Mutational series of a minibinder against a pyridoxamine 5'-phosphate oxidase domain protein

The target is a bacterial pyridoxamine 5'-phosphate oxidase N-terminal domain-containing protein.

Target sequence: MDDTLQKLIHELLQQQNLGVLATSAAGHPYTTLVGFAATADMKQLLFATHRATRKYANLSVDQRVSLLIDNRSNRAEDFRIAAALTAFGTAREVPAEEQDGMRAIFFAKHPMLKEFVSSPGCALCRISVQRYSLVRRFQDVMELVLDGPDPCP

Starting binder sequence: SELERERAALLARLDELLAEGEDLLRRADAGEPGAKARAGQVFYMMASQIRRMQKKNPDSPVLKERWAETKKYFKVAGPEFAKVIFAH

Co-folded model of the target and the binder:
Amino acid sequence: MDDTLQKLIHELLQQQNLGVLATSAAGHPYTTLVGFAATADMKQLLFATHRATRKYANLSVDQRVSLLIDNRSNRAEDFRIAAALTAFGTAREVPAEEQDGMRAIFFAKHPMLKEFVSSPGCALCRISVQRYSLVRRFQDVMELVLDGPDPCP
Amino acid sequence: SELERERAALLARLDELLAEGEDLLRRADAGEPGAKARAGQVFYMMASQIRRMQKKNPDSPVLKERWAETKKYFKVAGPEFAKVIFAH
Repeated sequence: MDDTLQKLIHELLQQQNLGVLATSAAGHPYTTLVGFAATADMKQLLFATHRATRKYANLSVDQRVSLLIDNRSNRAEDFRIAAALTAFGTAREVPAEEQDGMRAIFFAKHPMLKEFVSSPGCALCRISVQRYSLVRRFQDVMELVLDGPDPCP
Repeated sequence: SELERERAALLARLDELLAEGEDLLRRADAGEPGAKARAGQVFYMMASQIRRMQKKNPDSPVLKERWAETKKYFKVAGPEFAKVIFAH
């Protein structure tokens, strides 16, 4: 069962390229579209942003983020095949010593974005994922917990 | 073969996406706000799917041709798309 859920999440992460990133500062949510790439173990999600953006500034105030990824086409068949995935975690810029490895992962998925992300004004960030929540067929809610707080306090 | 079926399915999907991207480019030329950025998104997604298939089928002439075509369209609409995902 967990193996089946992990496989479904992995497939969605591989097939989708863009997601909606939610950041916040002082209780004010802000959402933006980002390109993302997952590490092979699904524990980290990479995204890139210009440093002079609200989403980047928000991370210095509050590192908690969520990333919504879906495959909805807004067509009638969505009620049978659509899936929406939310990743919950914290985001930081990738440390200098890890940049080359993480950039390789990002550019393998986003080859057309290499020039834009290589700009000095662009930061590569990573989300340390604590939990995934998957909704399929508008009925099923499933969660995969990776490395999070104790769920039974 | 399974690879040939996957490639045929991808090519059919690419045809649908290309038609969508071209329609968005026409709407951008007509002044529709945001249409050029959306076209850029479509071509960006096409490129990613082609690259994924090329890893399984690196010597395919049809995939090389579709890659070159997609790259040309992305040069037109890509900068507007990049503003959406990097500049906000």

Every structure and outcome here reflects a computed picture of the interface, and none is a laboratory measurement.

1. Y44→F. In binder helix 2, Y44 lies against target N17, L18, H110 and L113 and hydrogen bonds to H110. Predicted binding is improved, and the variant becomes the incumbent, the design on which the next mutation is made. Phenylalanine keeps the same neighbours without the hydrogen bond. The ring probably does the useful work, while the hydroxyl may not repay the cost of shedding water in this partly nonpolar site.

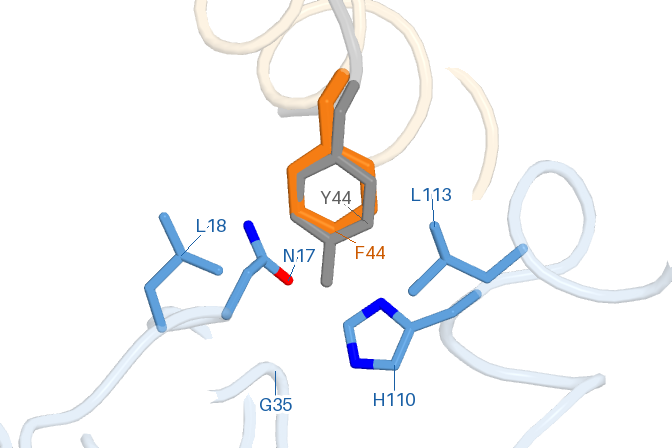
Y44→F, with the old side chain in gray, the new one in orange, and target N17, L18, G35, H110 and L113 in blue. In every panel, a dashed line is a polar contact in that particular model; some don't hold up in repeat predictions, and the text doesn't count them.

2. E20→F. E20, in binder helix 1, forms a salt bridge with target R75. The ranking is essentially unchanged, and the incumbent stays. Phenylalanine finds no lasting partner on the target, so the ion pair it removes appears to contribute little.

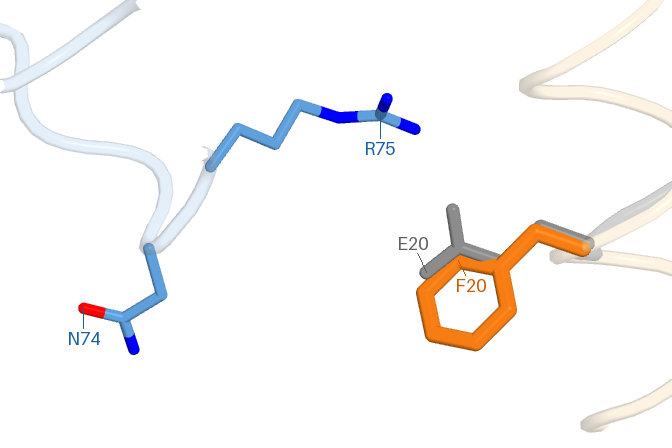
E20→F, shown with target N74 and R75.

3. F74→Y. From binder helix 3, F74 rests on target M112. The variant ranks worse and is set aside. Tyrosine still meets M112, so the contacts do not readily explain the result. One possibility is that its hydroxyl is poorly accommodated in nonpolar surroundings.

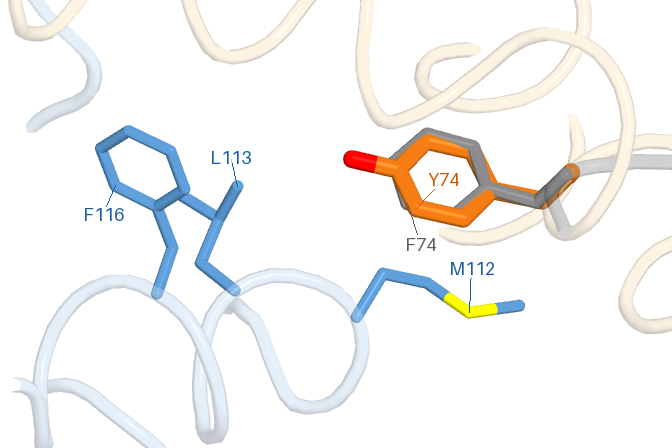
F74→Y beside target M112, L113 and F116.

4. Q41→Y. Q41 of binder helix 2 leans on target L18. This mutation is expected to hurt, and glutamine is retained. Tyrosine also reaches L18, but binder I85 loses its contact with target L33. A rigid, bulky ring at this position may disturb the packing nearby.

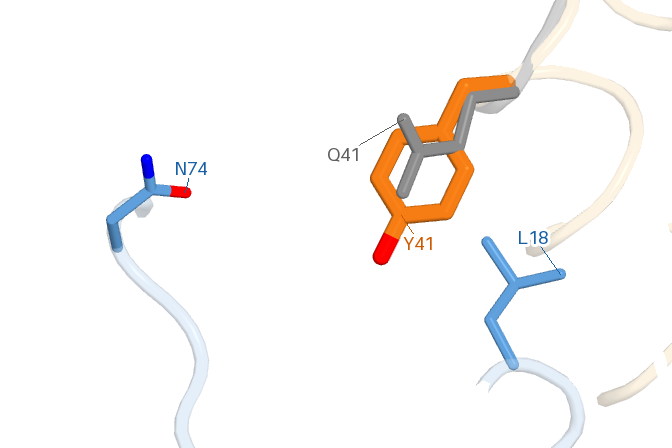
Q41→Y with target L18 and N74.

5. E16→D. Binder E16, on helix 1, pairs with the positive charge of target R75. Predicted binding is about the same, leaving the incumbent in place. Aspartate keeps the charge but is shorter and makes no persistent target contact; binder R13 also ceases to lie near the like-charged R75. Either the salt bridge matters little or relief of that repulsion offsets its loss.

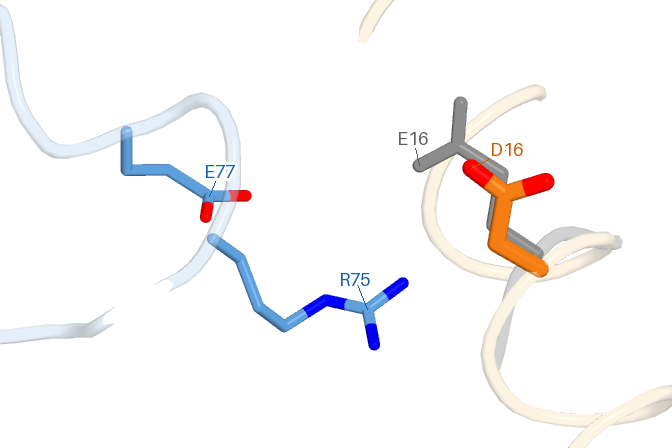
E16→D, shown with target R75 and E77.

6. G78→I. G78, in binder helix 3, only grazes target F116. The variant is far inferior by the score and is dropped. Isoleucine contacts target M112, and the interface rearranges: binder A47 and W67 lose M112 while F44 gains it, binder Q41 leaves target L18, and binder H88 gains a backbone hydrogen bond to target K55. Glycine probably allows a close approach that a branched side chain obstructs.

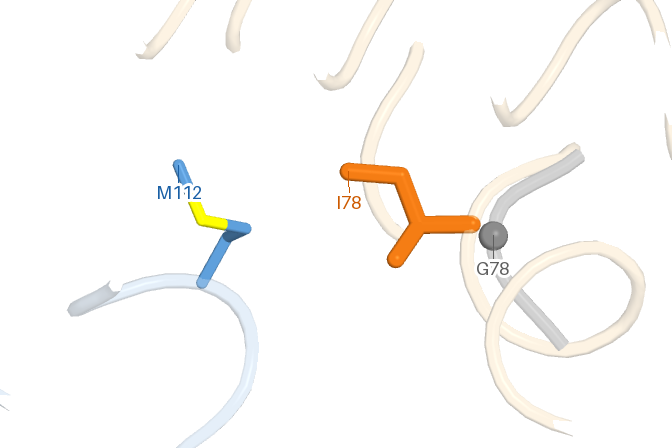
G78→I next to target M112.

7. Q41→R. In the incumbent, this helix 2 glutamine sits against target L18. The mutation makes no appreciable difference to the ranking and is not adopted. Arginine preserves the L18 contact, with no changes elsewhere. Together with step 4, this suggests that the site accepts a flexible side chain, charged or neutral, more readily than an aromatic ring.

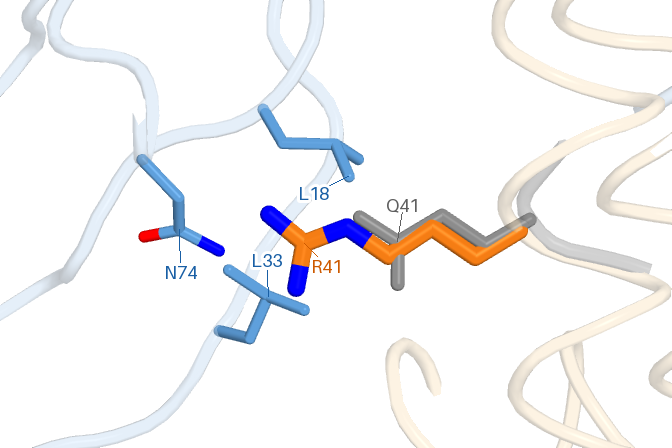
Q41→R with target L18, L33 and N74.

8. E16→R. The glutamate on binder helix 1 is salt bridged to target R75. The variant ranks about level with the incumbent, which is kept. Arginine has no stable target contact, and binder R13 again ends up away from R75. That even charge reversal is tolerated points to a peripheral role for position 16.

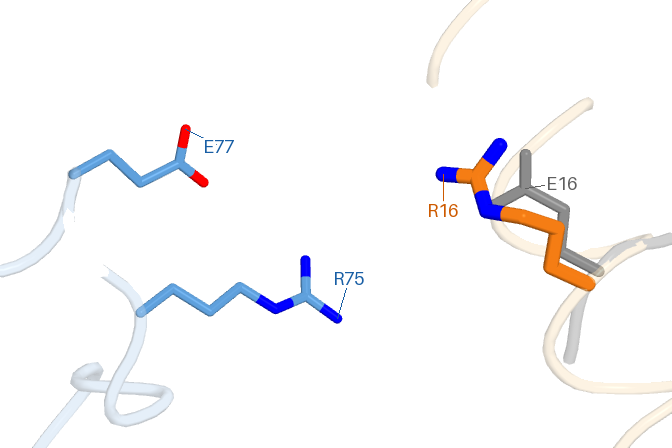
E16→R, shown with target R75 and E77.

9. R51→N. R51, in binder helix 2, makes only glancing contact with target A108 and P111. Predicted binding is greatly improved, and N51 joins F44 in the incumbent. Asparagine fits against P111 and hydrogen bonds to the backbone of target A108 and K109. Its short amide seems to match the distance to this stretch of main chain, and it has less flexibility to give up than arginine.

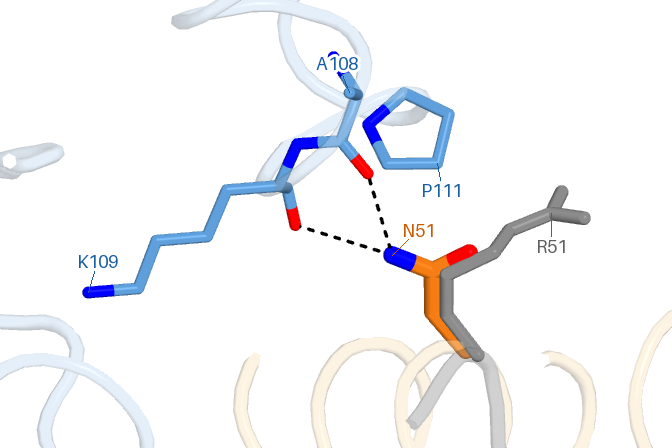
R51→N beside target A108, K109 and P111.

10. K71→H. K71 of binder helix 3 lies along target M112. By the score the variant is neither superior nor inferior, so it is not carried forward. Histidine maintains the M112 contact, and exchanging one polar side chain for another apparently offers the methionine a comparable surface.

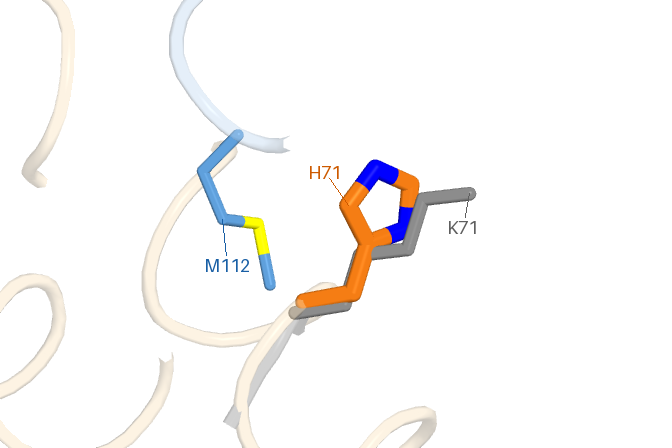
K71→H next to target M112.

11. F81→I. The ring of F81, on binder helix 3, contacts target L18. Predicted binding is sharply reduced, and phenylalanine stays. Isoleucine makes no consistent contact with the target. Hydrophobicity alone thus seems insufficient here: the position probably needs the reach and broad face of the ring to cover L18.

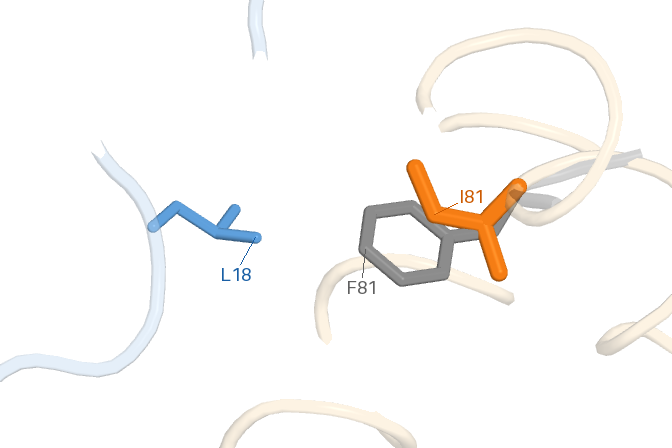
F81→I, shown with target L18.

12. N51→I. In binder helix 2, N51 touches target P111 and hydrogen bonds to the main chain of A108 and K109. The variant ranks worse, so asparagine remains. Isoleucine keeps P111, but its side chain cannot form hydrogen bonds. Elsewhere, binder T70 gains target M112 and binder F74 loses target F116. The result supports the view that the polar contacts of asparagine contribute to the gain in step 9.

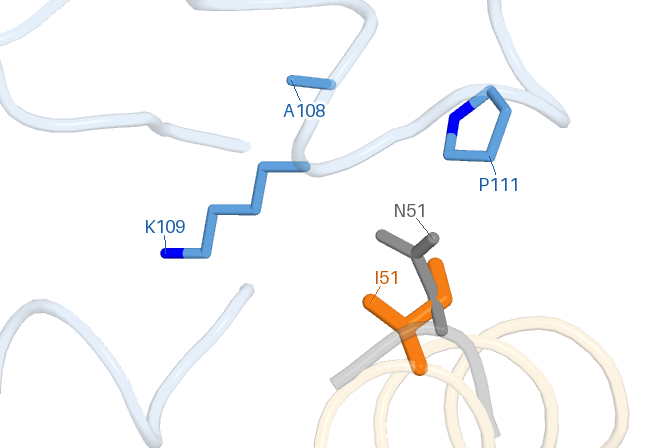
N51→I beside target A108, K109 and P111.

13. A82→W. A82, in binder helix 3, abuts target F116. The mutation is expected to hurt binding and is discarded. Tryptophan hydrogen bonds to target H50 and contacts H50, F116, V117 and C122, while binder F86 gains target V34 and G35. However, binder Q41 and F81 both lose target L18, and binder F44 loses target H110. The large indole may win its local contacts by levering the binder away from the L18 patch.

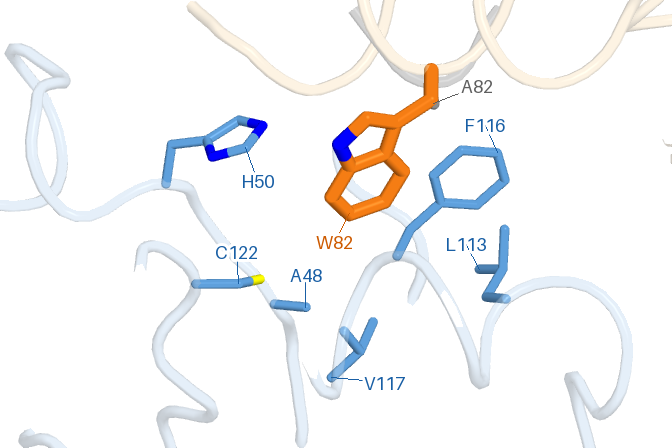
A82→W with target A48, H50, L113, F116, V117 and C122.

14. F86→N. Near the end of binder helix 3, F86 sits among target A48, H50, L113, F116 and V117, and its backbone hydrogen bonds to that of H50. The variant ranks far worse, and the incumbent stands. Asparagine retains only packing with H50, and binder I85 loses target L113. New contacts from binder S48 to target N17, and a backbone hydrogen bond from I85 to target K55, do not compensate. A small polar group probably suits this largely hydrophobic pocket poorly.

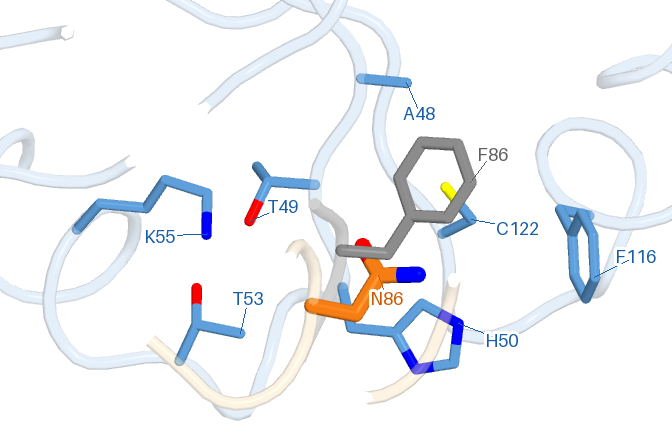
F86→N with target A48, T49, H50, T53, K55, F116 and C122.

15. K71→M. The lysine on binder helix 3 rests against target M112. The variant is superior by the score and becomes the incumbent, carrying F44, N51 and M71. Methionine keeps the M112 contact, and binder F44 now touches M112 as well. Since histidine brings no gain here, the benefit likely comes from a flexible, nonpolar partner for M112 more than from simply removing the lysine charge.

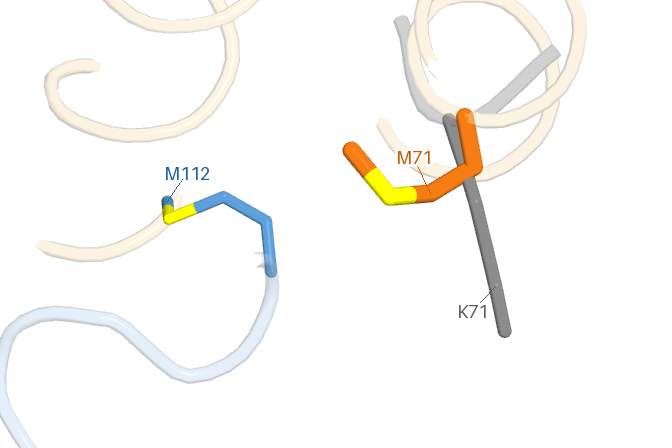
K71→M next to target M112.

16. F86→I. Binder F86 occupies the pocket formed by target A48, H50, L113, F116 and V117, with a main-chain hydrogen bond to H50. Predicted binding is effectively unchanged, and F86 is kept. Isoleucine contacts target T49 and H50 and, unlike asparagine, preserves that hydrogen bond. Binder A87 gains H50, and the backbone hydrogen bond of binder H88 moves from target Y30 to K55; binder Q41 and F44 lose target L18 and H110, respectively. A nonpolar residue that maintains the backbone pairing may be enough.

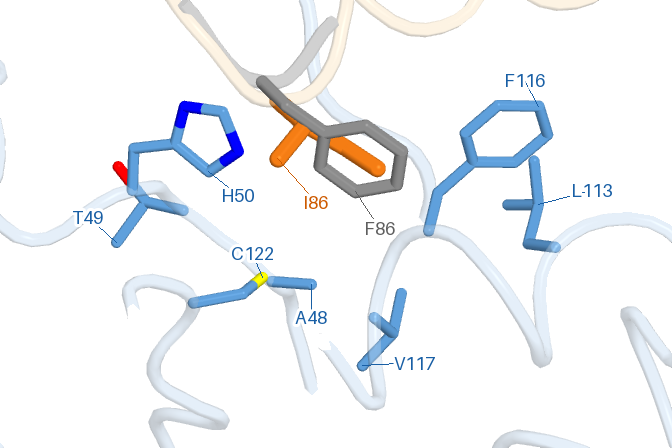
F86→I with target A48, T49, H50, L113, F116, V117 and C122.

17. R52→P. R52, in binder helix 2, brushes target Q14 and Q15. The mutation is expected neither to help nor to hurt, and it is not taken up. Proline has no sustained target contact, and binder W67 loses target M112. The arginine appears dispensable, although proline usually strains a helix and the contacts do not explain why it is tolerated.

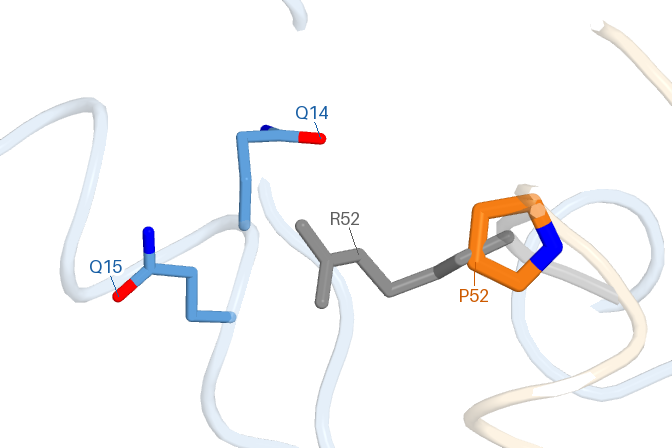
R52→P, shown with target Q14 and Q15.

18. R13→E. R13 of binder helix 1 lies close to target R75, which is also positively charged. The ranking stays about the same, and the incumbent holds. Glutamate removes the like-charge pairing but forms no steady salt bridge in its place. As at positions 16 and 20, charge seems to count for little, perhaps because water screens this edge of the interface.

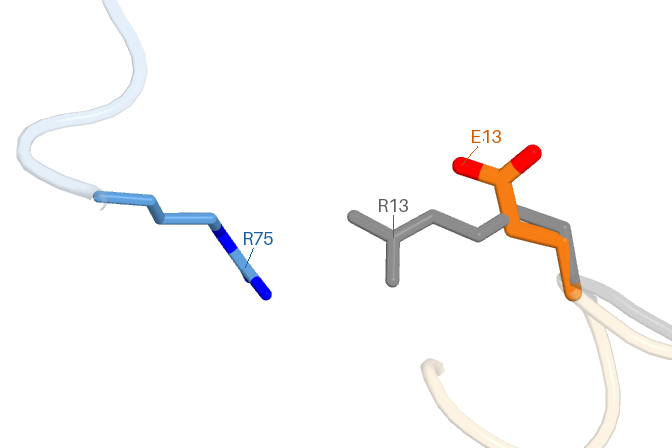
R13→E, shown with target R75.

The best design of the series is the incumbent from step 15, Y44→F/R51→N/K71→M. It ranks far better than the starting design, and its interface is predicted with confidence.

Final binder sequence: SELERERAALLARLDELLAEGEDLLRRADAGEPGAKARAGQVFFMMASQINRMQKKNPDSPVLKERWAETMKYFKVAGPEFAKVIFAH

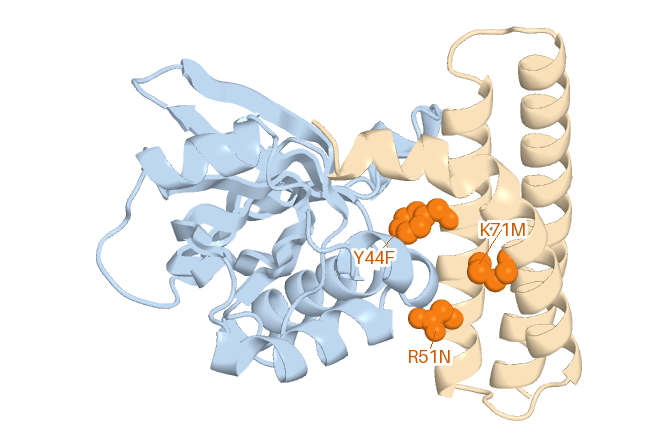
The whole final complex, with the target in pale blue, the binder in pale orange and the side chains of Y44→F/R51→N/K71→M as orange spheres.

Against this target, the predictions favor a mostly nonpolar face on binder helices 2 and 3, covering target L18, M112, L113 and F116. Phenylalanine is preferred to tyrosine at binder positions 44 and 74, and strongly preferred to isoleucine at 81. Methionine at 71 joins binder F44, A47, W67 and F74 around target M112, while binder I85 lies on target L33, V34 and L113. Binder position 86 does best with a hydrophobic residue, phenylalanine or isoleucine, that keeps the backbone hydrogen bond to target H50. The polar side chain most clearly favored is asparagine at binder position 51, which engages the backbone of target A108 and K109. Binder position 41 accepts flexible glutamine or arginine.

The predictions disfavor added bulk where the binder approaches target F116, as with isoleucine at 78 or tryptophan at 82, even when it brings new contacts. They also disfavor tyrosine at 41, asparagine at 86 and replacing the amide at 51 with isoleucine. Changing the charges on binder helix 1 near target R75 has little predicted effect.